Scientist: This site on uracil-DNA glycosylase from Burkholderiaceae mixes lysines and arginines with exposed aromatic rings. How does a small binder cover such a surface, when every charge it buries has to give up water?

The target sequence is: MLYFDPDFLTSLDAEAINRYHSTPSLKTQYRLQTQLGPHPYEGDIDTARVVVLMKNPGFDTTSTLADHRFHQDGWPYASLHPDAPAGMHAYSAPRFRDLIAEFGAQHVSQRLALLQIHPWASEALDNPKRLALPSMRLAVEHARTAIGRGALVLIGRGGWYWRPALGLAKGALFEHPSPRVVYWNRQSVPAQIFDAMRQAMR

The starting minibinder, of 80 residues, is: MSEEELDALRFKLREEIDKQTGLFPDEAEIIEQDGEIILKAYFINEVKNIVHTSIYLLIVKPNGKYELIPQGEIEEKLPQ

Modelled complex:
């Protein structure tokens, strides 16, 4: 799978990133932290039964969220591993607390993926028209493939981007109801959505 | 207004805020409250669990153009 190759993604996006970073008055929160390497998804994007669509990797100078070197066999969603760097774990584990409590973290890790619009870390996501990263098209292709193979695909963030990119009407995929808090626990989403996630974890 | 038209409007308003402030909102909501139309623009830091909300009164002019009048800002730390 070419999409998880860091050298391929770096080469693919290089010209667009150079152009983007040359933008006059580019605000600090939008600068892509390319020194951290790309991180287009967590989990096994080819086999995951639940795929959550998000924006891009977060960045914070006090965190190791984008430390892609942490890996453990049997933990494709590496951030759910109890030995994962604390920033990575503290972001992911609370968002899936109830599934983890029911099925165990490793079981969830093997069946859950989190897919980004683009793989480069920043404090905030800029307007996609200005970003124009080639890797964004590959992200859409992976989301489309997951839908086609019958995964439960859910929009956590960026539905305004994902729906048009996928050619989908509003409501075709469940979109997290909170514009502010994207937790996937029993009290966070409608009961039928949480139950669908539970079924997908089996 | 169709869901697609509403999505397009929210994106357009986010671009307008970006033009005025240099910051592109992560999400936006349009809310009708007490006969007024309110736009809430959200700036989200998921790493720190912080959300900054900019609140605008949305005025639709007779020519079909719109105007955003700042009403205030809220910052909140979200629970873990």
């Amino acid at each position: 799978m070419l999409y998880f190759d860091p050298d391929f993604l770096t080469s693919l996006d290089a010209e667009a990133i150079n152009r983007y970073h040359s933008t006059p008055s580019l605000k600090t929160q939008y600068r892509l932290q390319t020194q951290l390497g790309p991180h287009p998804y967590e989990g096994d994007i080819d086999t995951a039964r639940v795929v959550v669509l998000m924006k891009n990797p977060g960045f914070d100078t006090t965190s190791t969220l984008a430390d892609h070197r942490f890996h453990q066999d049997g933990w494709p969603y590496a951030s759910l591993h109890p030995d994962a760097p604390a920033g990575m774990h503290a972001y992911s584990a609370p968002r899936f607390r109830d599934l983890i409590a029911e099925f165990g973290a490793q079981h969830v890790s093997q069946r859950l993926a989190l897919l980004q619009i683009h793989p480069w870390a920043s404090e905030a996501l800029d307007n996609p028209k200005r970003l124009a990263l080639p890797s964004m098209r590959l992200a859409v292709e992976h989301a489309r493939t997951a839908i086609g193979r019958g995964a439960l695909v859910l929009i956590g963030r960026g539905g305004w981007y994902w729906r048009p990119a996928l050619g989908l009407a509003k409501g075709a995929l469940f979109e997290h109801p909170s514009p502010r808090v994207v937790y996937w626990n029993r009290q966070s989403v409608p009961a039928q959505i949480f139950d669908a996630m539970r079924q997908a974890m089996r | 207004m169709s869901e697609e038209e509403l999505d397009a409007l929210r994106f357009k308003l986010r671009e307008e805020i970006d033009k005025q402030t240099g910051l592109f909102p992560d999400e936006a909501e349009i809310i009708e409250q007490d006969g007024e139309i309110i736009l809430k623009a959200y700036f989200i830091n998921e790493v720190k669990n912080i959300v900054h909300t900019s609140i605008y009164l949305l005025i639709v002019k007779p020519n079909g153009k719109y105007e955003l009048i700042p009403q205030g800002e809220i910052e909140e730390k979200l629970p873990q």

Colleague: It approaches with its first helix, the following loop and several strands. All the structures and binding effects here come from computation rather than measurement. Each mutant is built on the best design so far and compared with it, and mutations are always in the binder.

Scientist: Take F to V at position 24 and E to K at position 76. Loop residue F24 rests against target D126 and N127, and strand residue E76 pairs with target R180. What happens?

Colleague: Predicted binding is greatly reduced. V24 keeps a backbone hydrogen bond to target Y30 but loses D126, while K76 puts a positive charge beside R180. Lost packing and repulsion may both contribute.

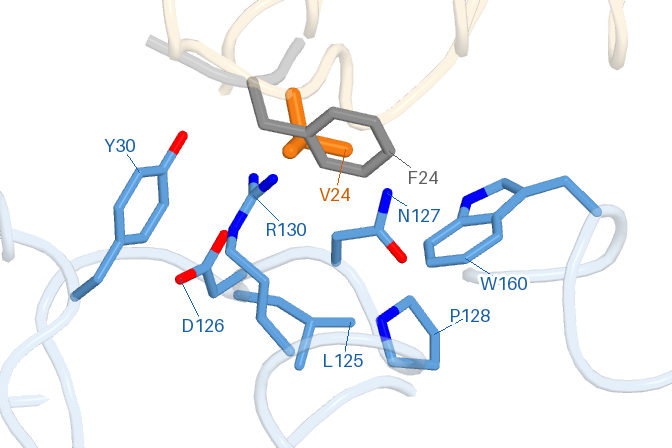
F to V at position 24, with the old side chain gray, the new one orange and target residues, including Y30, D126 and N127, blue. Only one of the repeated predictions is pictured each time, with dashes for its possible hydrogen bonds; the text counts only contacts that most of the models share.

Scientist: What about D to T at position 26 and E to R at position 46? These strand residues form salt bridges with target K55 and R157, respectively.

Colleague: That mutant is much less likely to bind, by the model. T26 hardly reaches K55, and R46 turns to target N56, S122 and E123. Its new hydrogen bonds apparently cannot make up for the lost interactions.

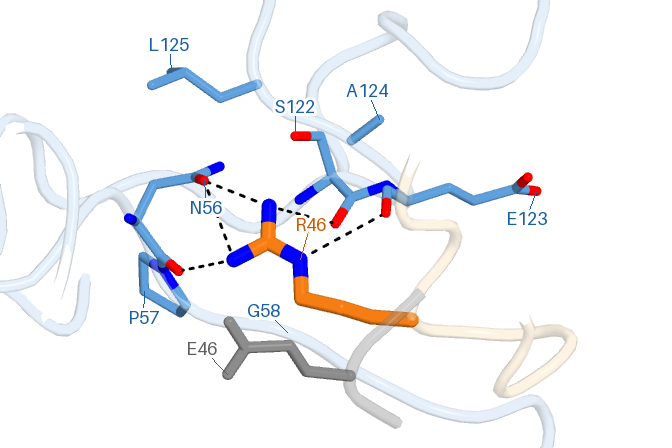
E to R at position 46 near target N56, S122 and E123, with the old binder overlaid on the new pose.

Scientist: And F to W at position 11 with K to R at position 48? On the helix, F11 lies against target K129 and W160, while loop residue K48 has no lasting partner.

Colleague: Predicted binding is essentially unchanged. W11 adds target P128 and R48 reaches target D60, so extra contact need not bring a gain.

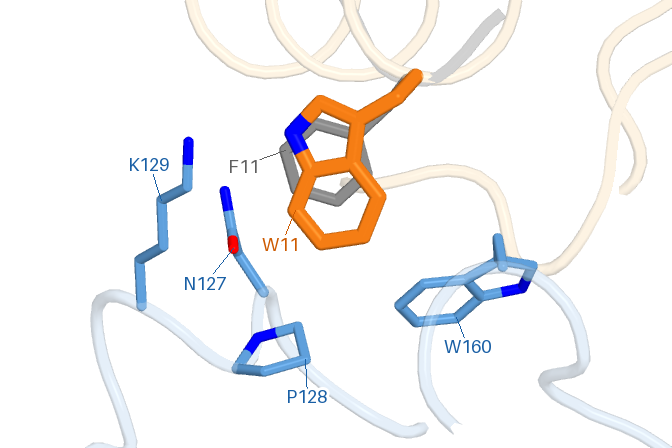
F to W at position 11, beside target P128, K129 and W160.

Scientist: Also on the helix, E3 touches target K170, and R10 sits near the like charges of target R163 and K170. Suppose we take E to W at position 3 and R to Y at position 10.

Colleague: Predicted binding is reduced. W3 settles on target G167, L168 and A169, and Y10 on target W160. Binder I44 and V47 lose their packing, however, which may offset those additions.

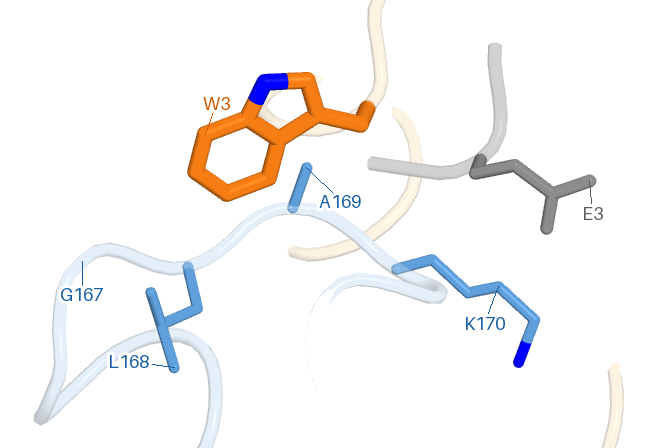
E to W at position 3, beside target G167 through K170.

Scientist: How about D to F at position 26 and Y to I at position 42? D26 pairs with target K55, and strand residue Y42 covers target P179 and R180.

Colleague: The model makes this one less likely to bind. F26 lies against target R157 and W160 but gives up the salt bridge, and I42 only grazes R180. Either loss could be responsible.

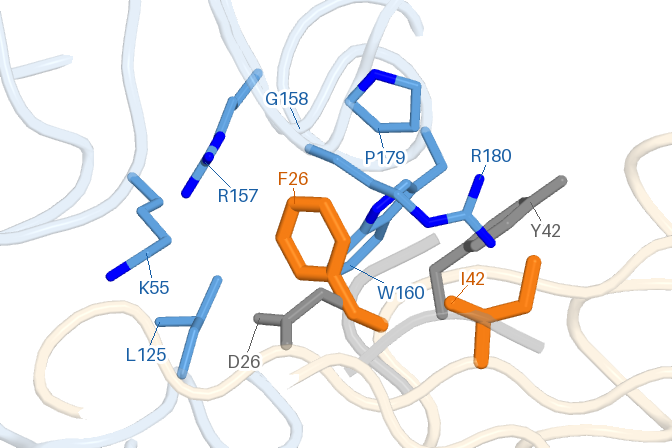
D to F at position 26 and Y to I at position 42, with target K55, R157, W160, P179 and R180.

Scientist: Helix residue R14 leans on target W160, and strand residue I44 on target R157. What follows from R to E at position 14 and I to E at position 44?

Colleague: A large reduction in predicted binding. E44 bridges to target K55 and R157, but binder E46 loses its own bridge to R157, and E14 almost leaves W160. The acids may compete for a partner while the ring loses cover.

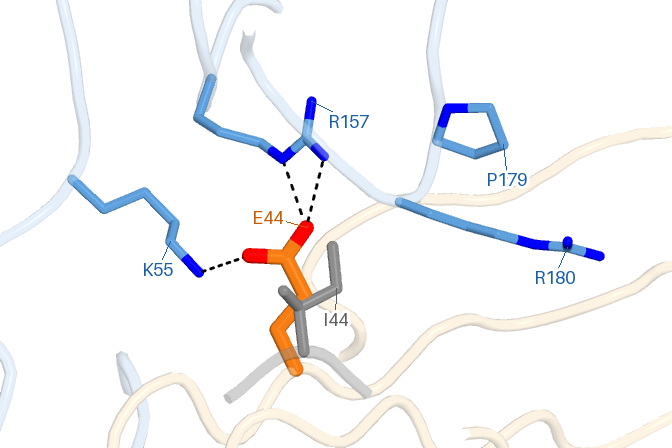
I to E at position 44, near target K55 and R157.

Scientist: What of R to M at position 14, again at target W160, with L to K at position 23, where the loop touches target Q29?

Colleague: Predicted binding is improved, and this becomes the best design so far. M14 stays against W160, while K23 only brushes target Q29 and Y30. Methionine plausibly covers the ring without bringing positive charge to a basic surface, though the two mutations are not separated here.

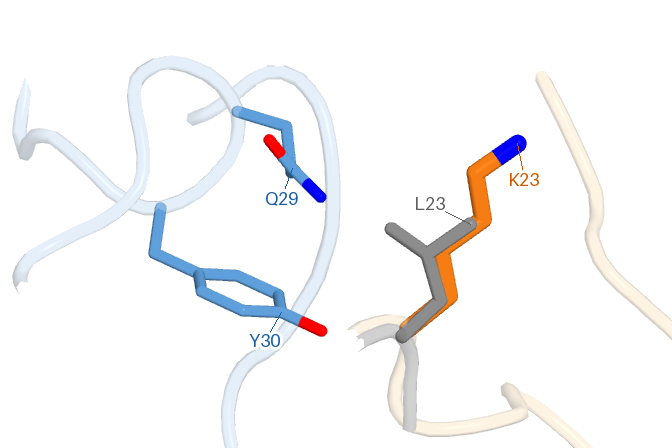
L to K at position 23, beside target Q29 and Y30.

Scientist: With both carried forward, consider M to N at position 14 and I to E at position 44, replacing the side chains at target W160 and R157.

Colleague: Binding becomes much less likely, by the model. N14 has no stable contact, and E44 again pairs with target K55 and R157 as binder E46 loses its bridge. A short polar residue probably covers W160 poorly, but both such replacements come with E44, so the cause is ambiguous.

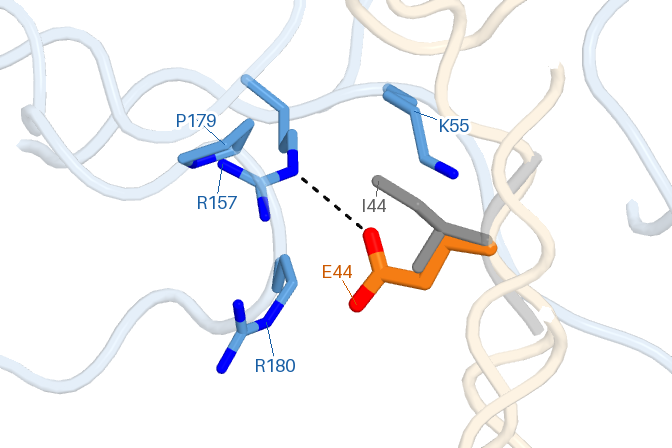
I to E at position 44, with target K55, R157, P179 and R180.

Scientist: Then E to Y at position 15 and P to V at position 79? Helix residue E15 bonds with target N127 and K129, and P79, in the tail, just reaches target Y183.

Colleague: Predicted binding stays about the same. Y15 lies against N127 and K129, and V79 makes backbone hydrogen bonds with target R180 and V182. These may roughly repay the lost salt bridge.

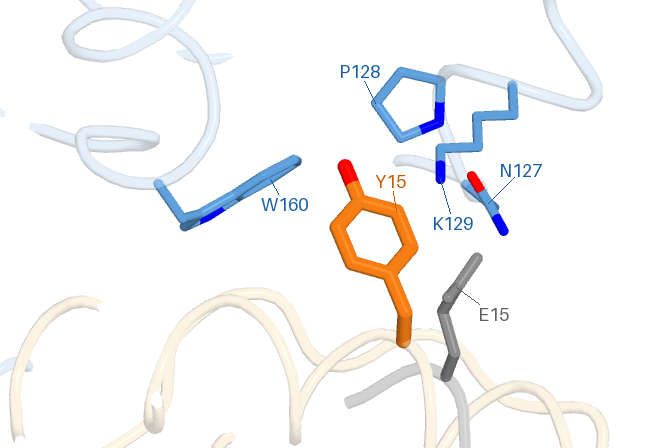
E to Y at position 15, beside target N127 and K129.

Scientist: On the helix, D7 pairs with target R163, and D18 with target R130, close to the target's acidic D126. What do D to E at position 7 and D to N at position 18 do?

Colleague: They reduce predicted binding. E7 keeps its salt bridge, whereas N18 offers R130 only a hydrogen bond. The missing charge is the likelier cause, although the longer E7 could also carry a cost.

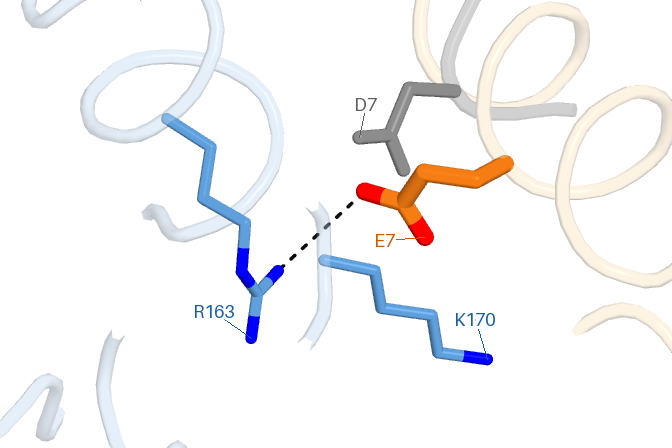
D to E at position 7, near target R163 and K170.

Scientist: And D to E at position 26 with K to H at position 48? In this design they form salt bridges with target K55 and D60, respectively.

Colleague: The mutant is about as likely to bind, by the model. E26 keeps the bridge and adds a hydrogen bond to the backbone of target L125, while H48 hydrogen-bonds to D60. Either acid seems to fit at position 26.

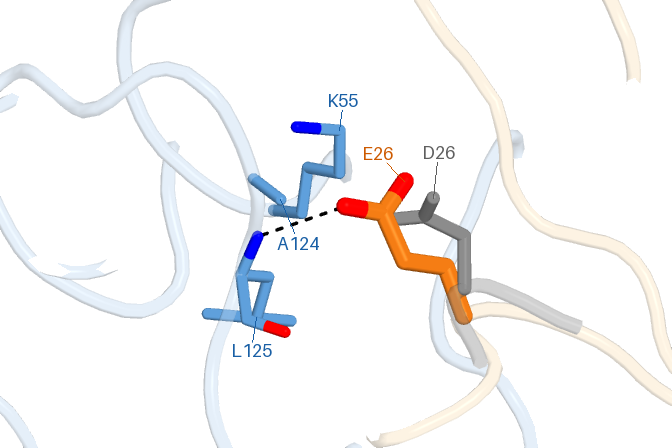
D to E at position 26, with target K55, A124 and L125.

Scientist: What about T to I at position 21 and V to E at position 51? Helix residue T21 has no regular target contact, and strand residue V51 touches target R180.

Colleague: This mutant is more likely to bind, by the model, and both mutations are kept. E51 still touches R180 and gains a salt bridge with target R157, a plausible source of the gain. I21 makes no consistent contact but could act through the helix.

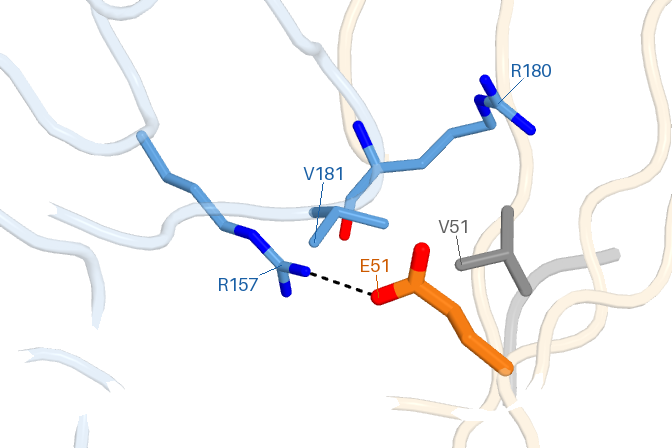
V to E at position 51, near target R157, R180 and V181.

Scientist: Binder R10 now lies on target W160 near R163, and strand residue I74 skims target R180. How do R to D at position 10 and I to E at position 74 fare?

Colleague: Predicted binding is sharply reduced. D10 does form a salt bridge with R163, but E74 finds no partner, and binder E3 loses target A169 and K170. The contacts hardly explain so large a drop; aspartate may weaken the helix, or losing isoleucine may unsettle the strand.

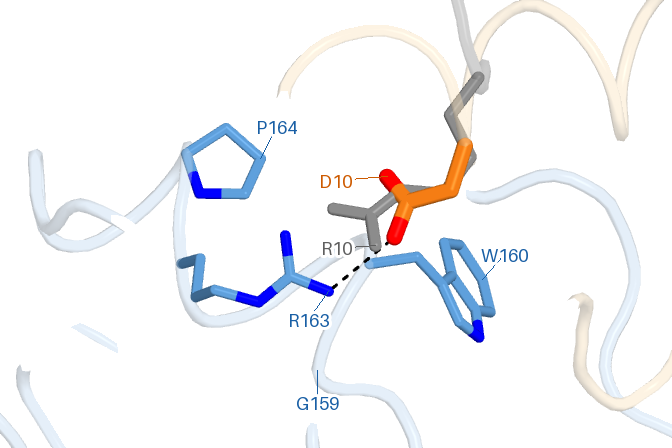
R to D at position 10, beside target W160 and R163.

Scientist: Suppose we take M to R at position 14 and K to L at position 23. M14 covers target W160, and K23 is at the fringe of target Q29 and Y30.

Colleague: By the model, that is far less likely to bind. The binder shifts, with R14 still on W160 and L23 against target K27 and Y30, while binder E3 and D7 lose contacts. The returning arginine may disturb how the helix sits.

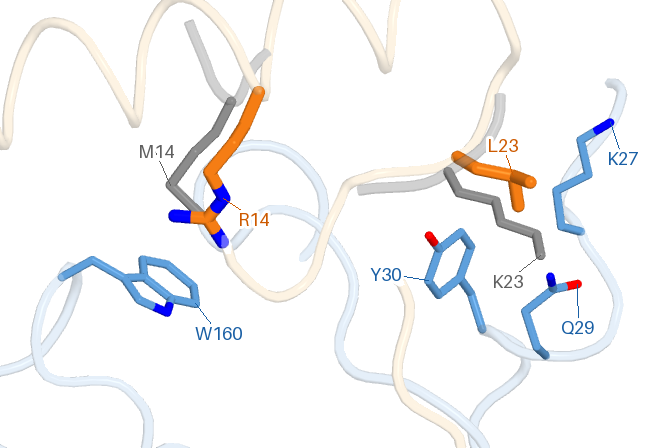
K to L at position 23 and M to R at position 14, with target K27, Q29, Y30 and W160.

Scientist: What about F to S at position 24 and D to W at position 26? F24 now nestles among target D126, N127, P128 and W160, and D26 pairs with target K55.

Colleague: Predicted binding is greatly reduced. No reliable bound arrangement emerges, so new contacts cannot be described. Removing a ring and a neighbouring salt bridge may leave this segment unanchored.

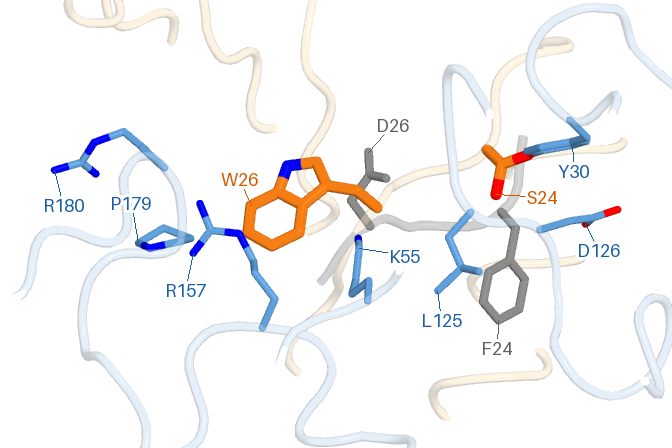
F to S at position 24 and D to W at position 26, with target Y30, K55 and D126.

Scientist: And K to L at position 23 with L to D at position 57? K23 scarcely meets target Q29 and Y30, and strand residue L57 has no persistent target contact.

Colleague: Predicted binding improves, making this the best design so far. L23 lies against target K27 and Y30, a likely benefit of its nonpolar side chain, while the contacts reveal no role for D57. Since leucine is acceptable here, position 14 probably explains the earlier gain with methionine and the loss on restoring arginine.

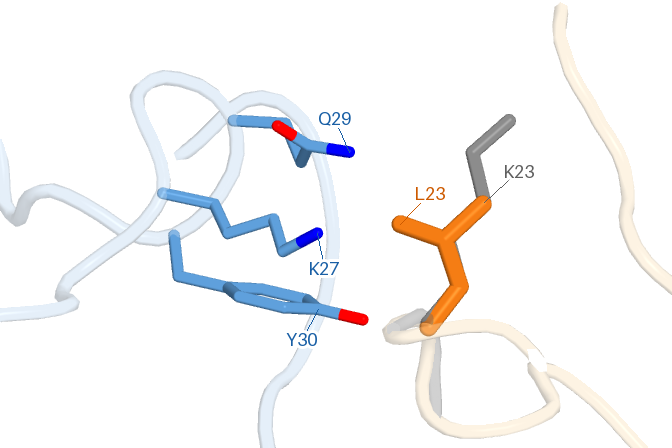
K to L at position 23, beside target K27, Q29 and Y30.

Scientist: From there, take F to S at position 24 and D to E at position 26. F24 still contacts target D126 through P128 and W160, and D26 target K55.

Colleague: The mutant is much less likely to bind, by the model, which cannot place it with confidence. Because E26 is tolerated in an earlier mutant, losing the phenylalanine is the probable cause.

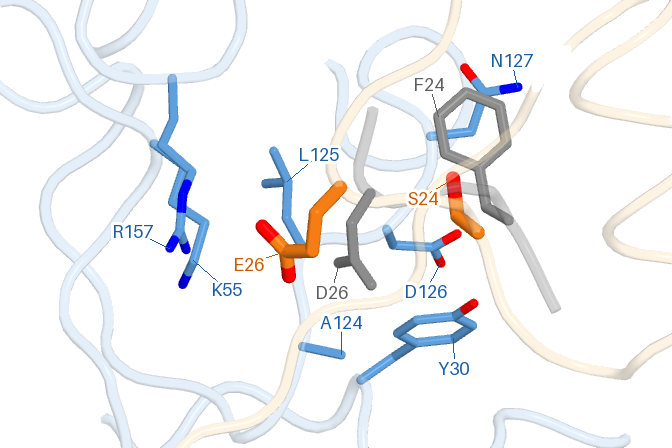
F to S at position 24 and D to E at position 26, with target Y30, K55, D126 and N127.

Scientist: Which design comes out best overall?

Colleague: The one combining R to M at position 14, T to I at position 21, V to E at position 51 and L to D at position 57, with the original leucine back at position 23. Its predicted binding is greatly improved over the start, and its interface is modelled with confidence.

Its sequence is: MSEEELDALRFKLMEEIDKQIGLFPDEAEIIEQDGEIILKAYFINEVKNIEHTSIYDLIVKPNGKYELIPQGEIEEKLPQ

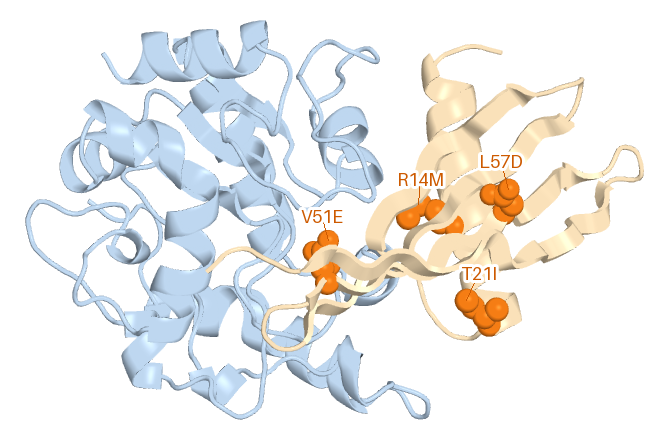
The final complex, with the target pale blue, the binder pale orange and side chains that differ from the start as orange spheres.

Scientist: So what does this target want from a binder?

Colleague: The predictions favor nonpolar cover for target W160, supplied by binder F24, M14 and an aromatic residue at position 11, with binder L23 against target K27 and Y30. Around that patch they favor well-placed acids: aspartate or glutamate at position 26 for target K55, E51 for target R157, D18 for target R130 and D7 for target R163. Binder positions 15, 48 and 79 appear more permissive.

They disfavor a small side chain at position 24, a charged or short polar one at 14, removing the acid at 26, and positive charges at 46 or 76, although paired mutations make each assignment an inference. Adding acids indiscriminately is also something to avoid: mutants with E44 or D10 gain salt bridges to this basic surface, yet their predicted binding is greatly reduced.